The target is a bacterial DUF465 domain-containing protein.

Target sequence: MSGGISVMRKVAATFRTPFQGGPRMADSEPLIERLAAENHEFRKLREEHKKYEEELAGLNTRGFLTTDQQWRVSELKKLKLIAKDRMEAIMRQARAGAHA

Starting minibinder: MSLSLSERIRRILDFLEFKEYIEERLEDLRERAESGSEEDAEELEEKYDEYMETLEDYFKSTIEFLKKEQ

Predicted complex (target, then binder):
């Protein structure tokens, strides 16, 4: 019975690095690289977010998706959101502690 | 043609767990909006939109899956 709860906790514990451009992201780039080098969990989140992005990209290149694949797309969007949230939370905490 | 009952149940349980996650995220967002004059209001609005869109998409996908005779 704990298998379902374990899946949600695994998903909630996995984050990936945001990879967006823009002025705010450009200002965050040194922090992101520092966290990727120094924070094991941030690095793991970044890798998992990248894997979700790659799987989404692979599904988007298909001209037709089965019902299961359509579901997988929505699941990957969920997993990306959770990973992004966690990475953003880590970044916010690092900024607050970094003499802002 | 059809998914097993076990797989159908797993899919709805997974959605219910995600719904719980979103509820916690919305509560956190509400507290930050009410207390934070220092947080970017536009950023908070963007997070709200992202949560609502992702939840809606996942809900619709779950329902469409369950409606098919799987």
């Amino acid at each position: 019975m704990s298998g379902g709860i374990s899946v949600m906790r695994k998903v909630a514990a996995t984050f990936r690095t945001p990879f967006q451009g823009g002025p705010r992201m450009a200002d965050s780039e040194p922090l992101i690289e520092r966290l990727a080098a120094e924070n094991h969990e941030f690095r793991k989140l970044r890798e998992e977010h990248k894997k979700y992005e790659e799987e989404l990209a692979g599904l988007n290149t298909r001209g037709f998706l089965t019902t299961d694949q359509q579901w997988r797309v929505s699941e990957l969007k969920k997993l990306k959101l959770i990973a992004k949230d966690r990475m953003e939370a880590i970044m916010r905490q690092a900024r607050a502690g970094a003499h802002a | 043609m059809s998914l097993s009952l076990s797989e159908r149940i797993r899919r709805i349980l997974d959605f219910l767990e995600f719904k719980e996650y979103i509820e916690e995220r919305l509560e956190d967002l509400r507290e930050r909006a009410e207390s934070g004059s220092e947080e970017d209001a536009e950023e908070l609005e963007e997070k709200y939109d992202e949560y609502m869109e992702t939840l809606e998409d996942y809900f619709k996908s779950t329902i469409e899956f369950l409606k098919k005779e799987q």

All structures and binding effects here are computed estimates, and none has been tested experimentally.

## Trial 1: F18→E

The binder's F18, on helix 1, rests against target K78, L81 and I82. With F18→E, the binder is predicted to fall far behind the starting design, which remains the incumbent. No reliable bound structure emerges. Most likely a charged carboxylate is a poor replacement for a ring that covers nonpolar side chains, even with a lysine nearby.

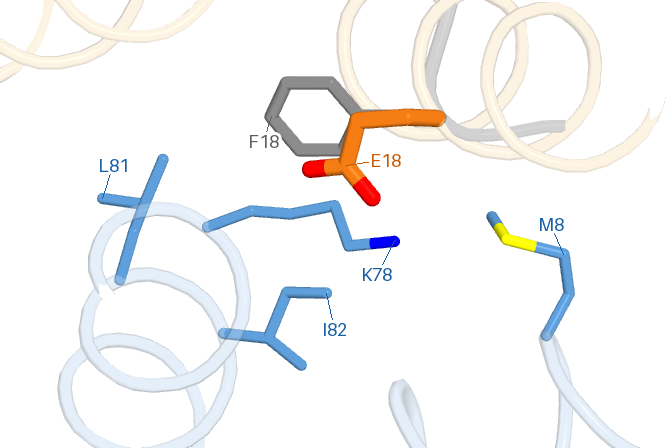
F18→E laid onto the earlier pose, with the old side chain gray, the new one orange and target M8, K78, L81 and I82 blue. Here and below, any dashes link polar atoms that lie close in one sampled model; the discussion ignores those that don't recur across predictions.

## Trial 2: L3→A/R25→M/R32→H

Binder L3 has no consistent partner, R25 grazes target D85, and R32 sits near the like-charged target R92. With the incumbent as the baseline, these mutations leave predicted affinity about level and are not kept. The binder repositions, putting M25 against target F15 and H32 against target F19 and Q20, with a hydrogen bond to the F19 backbone. The new contacts apparently bring no net benefit.

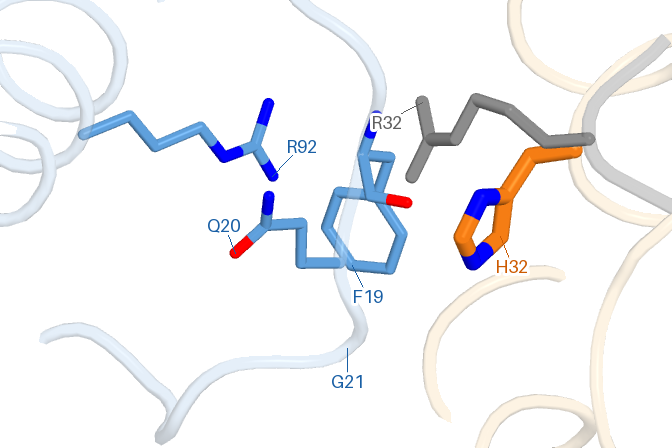
R32→H with target F19, Q20, G21 and R92.

## Trial 3: R11→Q/E17→K/F18→N

Binder R11 lies on target W71, E17 has no regular contact, and F18 covers target K78, L81 and I82. After these mutations, predicted affinity is much lower, and the binder cannot be placed with confidence. Losing F18 is the obvious suspect given trial 1, though the other two changes may contribute.

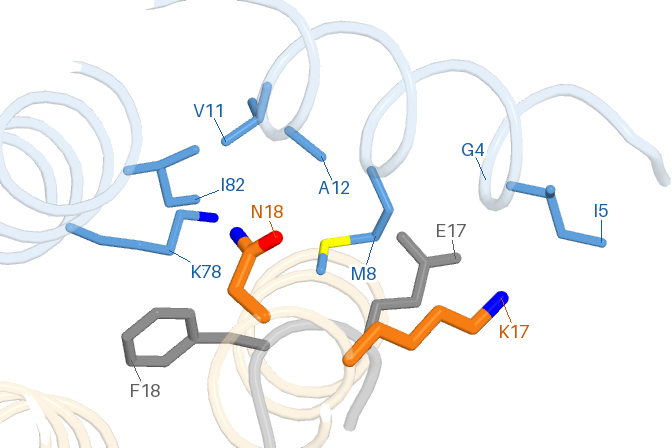
F18→N and E17→K laid onto the earlier pose, near target I5, M8, K78 and I82.

## Trial 4: E17→D

This mutation shortens a helix 1 side chain that has no lasting target contact. The modelled interaction is essentially undisturbed by E17→D, and the incumbent stays. D17 finds no partner either, which probably explains the result.

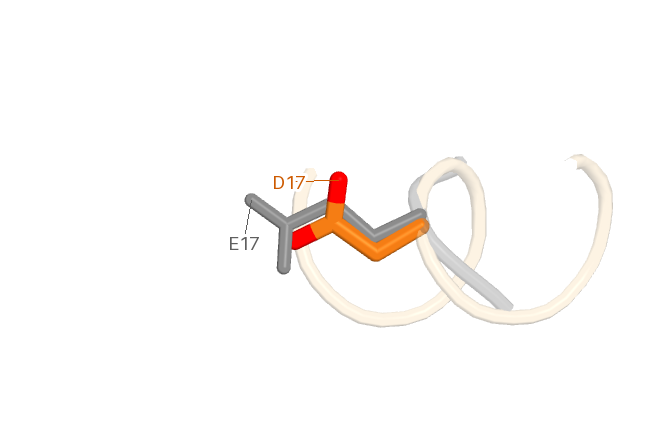
E17→D with the old binder laid onto the new pose and no target residue close enough to draw.

## Trial 5: E17→F

The same unengaged glutamate now becomes a large aromatic. With E17→F, the binder is expected to perform like the incumbent, so E17 stays. The binding orientation changes, but the ring never settles on the target. Extra hydrophobic surface presumably helps only where there is something to bury it against.

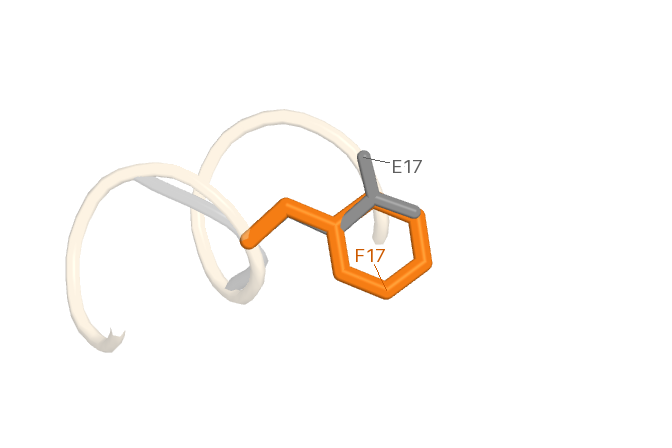
E17→F with the old binder laid onto the new pose and no target residue within drawing range.

## Trial 6: D14→M/R25→L/T62→V

Binder D14 forms a salt bridge with target K78, R25 brushes target D85, and T62 touches target W71. Relative to the incumbent, the combination sharply lowers predicted affinity.

In a shifted complex, M14 meets target W71 and E75, L25 meets target D85, and V62 stays on W71. Binder D28 gains a salt bridge to target R92, but the K78 bridge is gone and binder Y58 loses target E75. Trading a charge pair for greasy groups beside acids plausibly costs binding, though no single mutation is isolated.

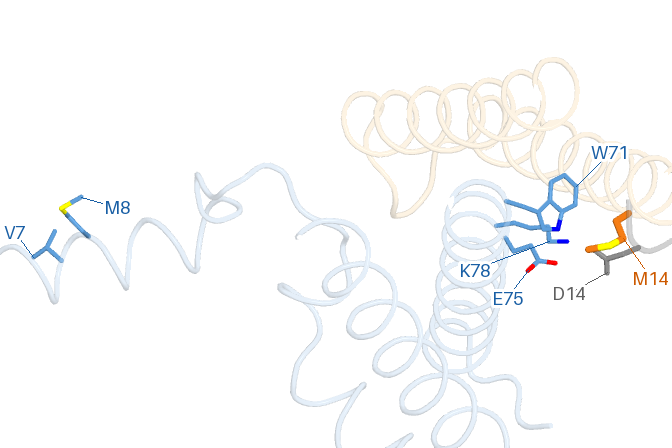
D14→M with target V7, M8, W71, E75 and K78.

## Trial 7: E17→V/R32→L/K47→M

Binder E17 is unengaged, R32 neighbors target R92, and K47 bridges to target D85 and E88. After all three turn hydrophobic, computed affinity is lower. The binder moves, with V17 against target I5 and M8, and both L32 and M47 against target F19. That packing probably fails to repay the lost salt bridges.

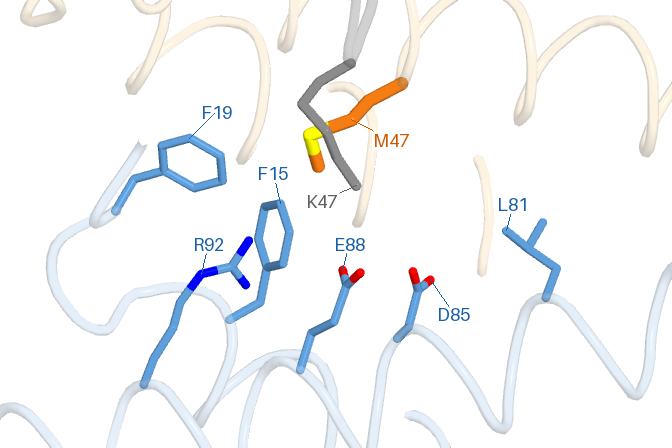
K47→M with target F15, F19, L81, D85, E88 and R92.

## Trial 8: Y51→H

On helix 2, binder Y51 lies against target L81 and D85 and hydrogen-bonds to D85. Due to Y51→H, the predicted interaction is reinforced, and this variant becomes the incumbent.

H51 keeps the same contacts in an adjusted pose, while binder K47 loses its bridge to target D85. A smaller polar ring may fit more comfortably here, but the contacts alone don't explain the gain.

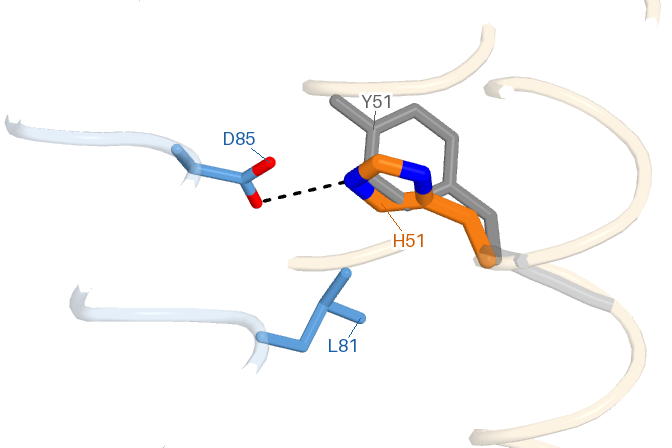
Y51→H beside target L81 and D85, with the old binder laid onto the new pose.

## Trial 9: I22→W/R30→N/M52→E

Binder I22 only just reaches target L81, while R30 and M52 have no steady partners. The triple mutant is predicted to underperform the incumbent.

In a new orientation, W22 contacts target I5 and M8, N30 hydrogen-bonds to the target K10 backbone, and E52 pairs with target R9. Meanwhile binder D14 approaches the like-charged target E75, and H51 stops packing against target D85. Engaging the target's N-terminal segment may compromise the fit at the main site.

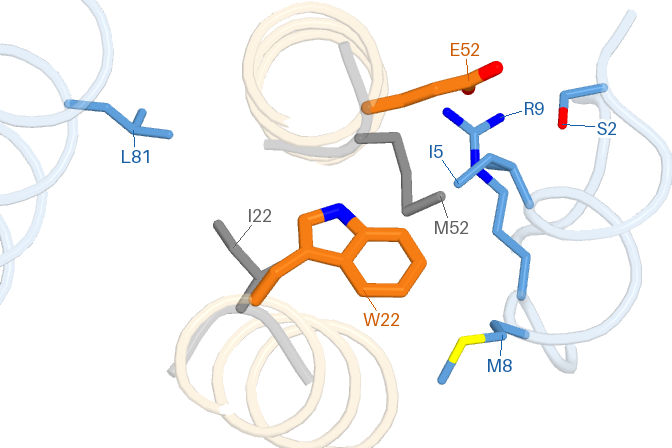
M52→E and I22→W with target S2, I5, M8, R9 and L81.

## Trial 10: M52→I/K60→N/F65→L

Binder M52 and K60 make no consistent contact, and in the incumbent F65 leans on target W71. Against that baseline, these mutations raise predicted affinity, and all three are carried forward with H51.

L65 nestles against target T67, D68 and W71. Binder T62 gains a hydrogen bond to W71, and T54 reaches target K78. Since I52 and N60 remain off the interface, a better fit by leucine is a reasonable guess, but the trial cannot separate the three.

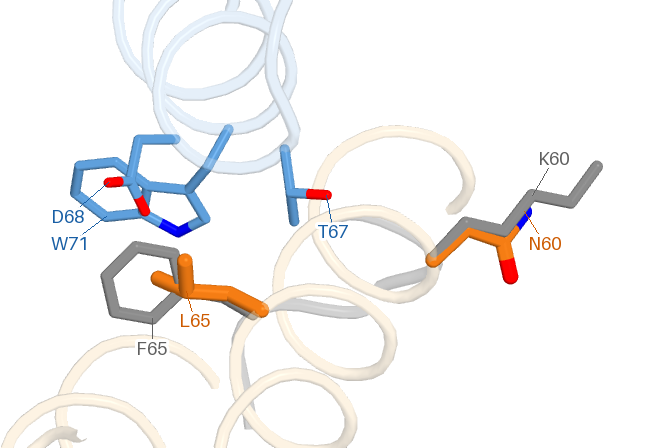
F65→L and K60→N with target T67, D68 and W71, the old binder laid onto the new pose.

## Trial 11: D57→N

Binder D57 forms a salt bridge with target K77. After D57→N, predicted affinity is about the same, and D57 stays. The neutral amide loses the bridge and merely skims target S74. That charge pair seems to be worth little, perhaps because water competes for both partners.

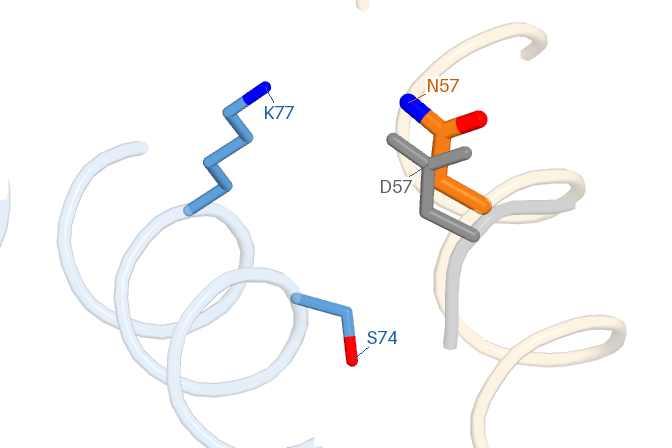
D57→N with target S74 and K77.

## Trial 12: H51→Y/S61→T/L65→R

Binder H51 contacts target L81 and D85, S61 touches target W71 and hydrogen-bonds to S74, and L65 covers target T67, D68 and W71. These mutations undermine the modelled interaction.

Y51 and T61 preserve their predecessors' hydrogen bonds, but R65 retains only T67. The binder shifts, gaining salt bridges elsewhere while losing the hydrogen bonds from Y58 to target K78 and from T62 to target W71. Undoing trial 8 and giving up leucine's packing could both contribute.

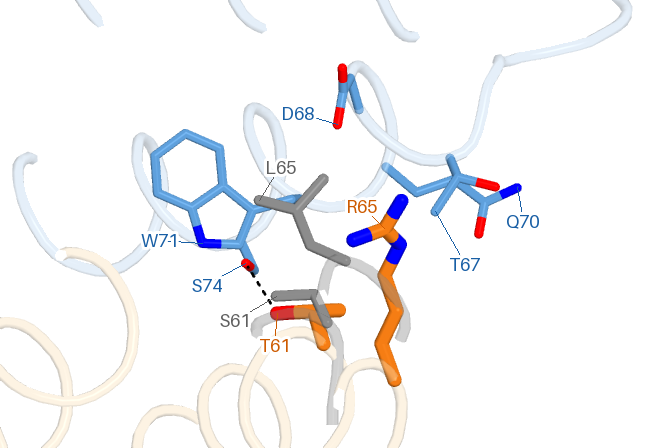
S61→T and L65→R with target T67, D68, Q70, W71 and S74.

## Trial 13: D40→S

D40, in a binder loop, makes glancing contact with target Q20, G21 and G22. With D40→S, the binder is predicted to roughly match the incumbent, and the mutation is dropped. S40 has no stable partner, and a change in pose brings binder R25 onto target D85. The loop contact looks dispensable.

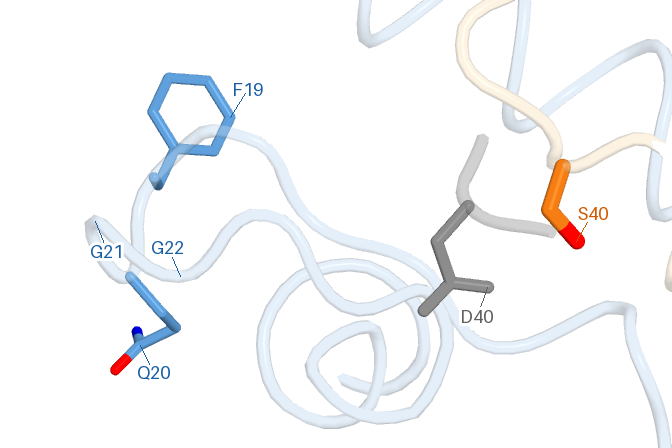
D40→S with target F19, Q20, G21 and G22.

## Trial 14: Y58→P

Binder Y58 sits among target W71, S74, E75 and K78, hydrogen-bonding to K78. Compared with the incumbent, Y58→P lowers computed affinity. Proline scarcely reaches S74, and binder F18, T54 and S61 each lose an interaction too. Removing the ring probably leaves a gap, and proline, lacking a backbone NH, may also distort helix 2.

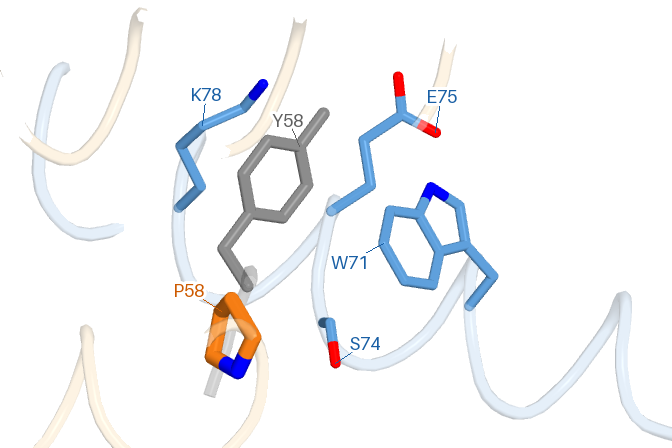
Y58→P with target W71, S74, E75 and K78.

## Trial 15: R25→Y

Binder R25 is in marginal contact with target D85. After R25→Y, expected affinity is about unchanged, so the incumbent stands. Binder Y25 and Y21 both press against D85, and E43 pairs with target R24, but the shifted binder loses the bridge from D14 to target K78. The gains and the loss may cancel.

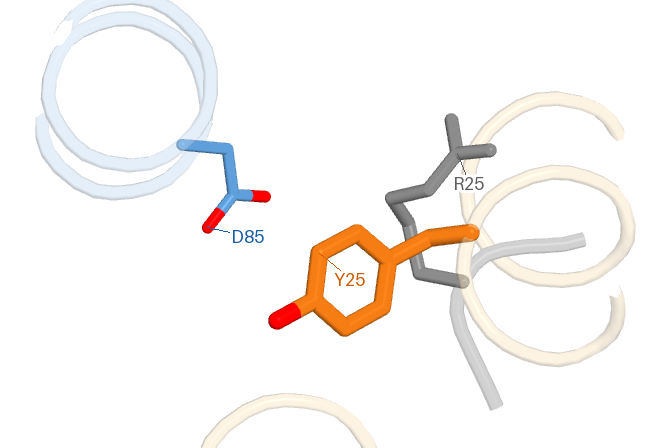
R25→Y with target D85.

## Trial 16: D40→S/H51→Y/L65→F

Binder D40 grazes the target's Q20–G22 loop, H51 engages target L81 and D85, and L65 lies on target T67, D68 and W71. Due to these mutations, the predicted interaction is severely weakened.

S40 loses contact, while both aromatics keep their predecessors' partners. As the binder moves, T54 loses target K78, and K47 regains target D85 but nears the like-charged target K84. Because D40→S alone is neutral, the two bulkier reversions are the likelier cause, in unknown proportions.

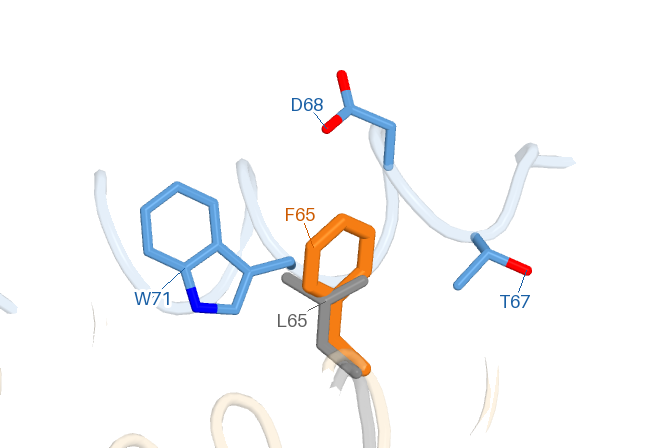
L65→F with target T67, D68 and W71, the old binder laid onto the new pose.

## Trial 17: F18→L

In the incumbent, F18 contacts target K78 and I82. With F18→L, the binder is predicted to bind less well, so F18 stays. Leucine reaches only K78, and in the altered pose that lysine loses both its salt bridge with binder D14 and its hydrogen bond with binder Y58. Hydrophobicity alone seems insufficient without the ring's size and shape.

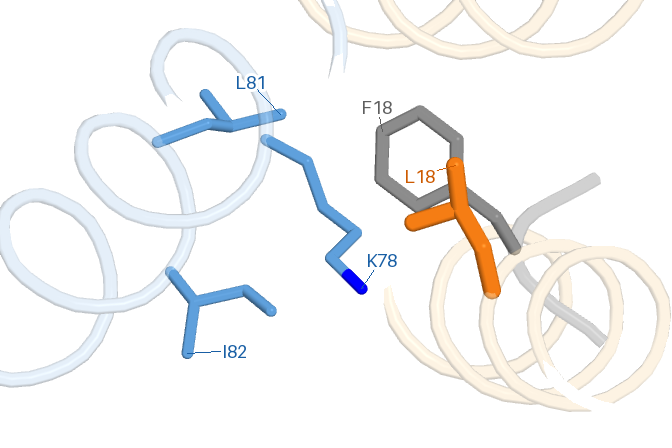
F18→L with target K78, L81 and I82.

## What the target wants

The best design is the trial 10 incumbent, carrying Y51→H/M52→I/K60→N/F65→L. It is predicted to bind far better than the start, with a confidently modelled interface.

Final sequence: MSLSLSERIRRILDFLEFKEYIEERLEDLRERAESGSEEDAEELEEKYDEHIETLEDYFNSTIELLKKEQ

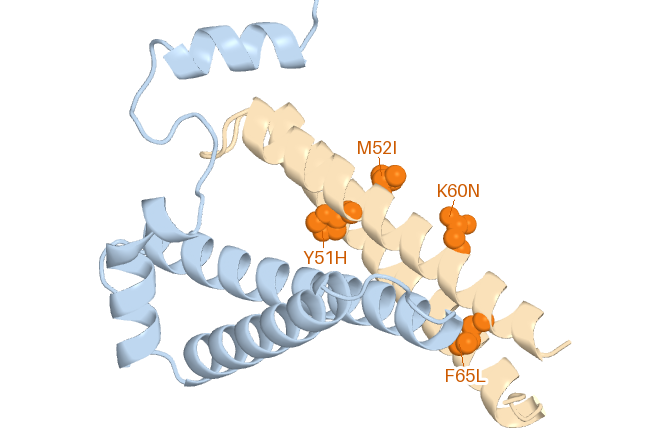
The final complex, with the target pale blue, the binder pale orange and side chains that differ from the start as orange spheres.

The predictions favor two binder helices laid along the target's helical surface from T67 to R92. At the center they favor aromatics at binder positions 18 and 58, flanking target K78. Toward the ends they favor moderately sized side chains: histidine at 51 against target L81 and D85 and, less certainly, leucine at 65 against target T67, D68 and W71.

Around these, the best model uses the binder's small polar T54, S61 and T62 for close contact, and Y21 against target I82 and D85. Binder D14, K47, E50 and K68 complement the charges of target K78, E88, K84 and D68, respectively, though none is tested alone. Binder positions 17, 25, 40 and 57 tolerate the single mutations tried, without benefit.

The predictions argue against shrinking or charging position 18, placing proline at 58, restoring the larger rings at 51 and 65 together, and swapping several polar interface residues for hydrophobic ones. New contacts with the target's N-terminal region bring no predicted gain in these trials, so the fit at the main helical site comes first.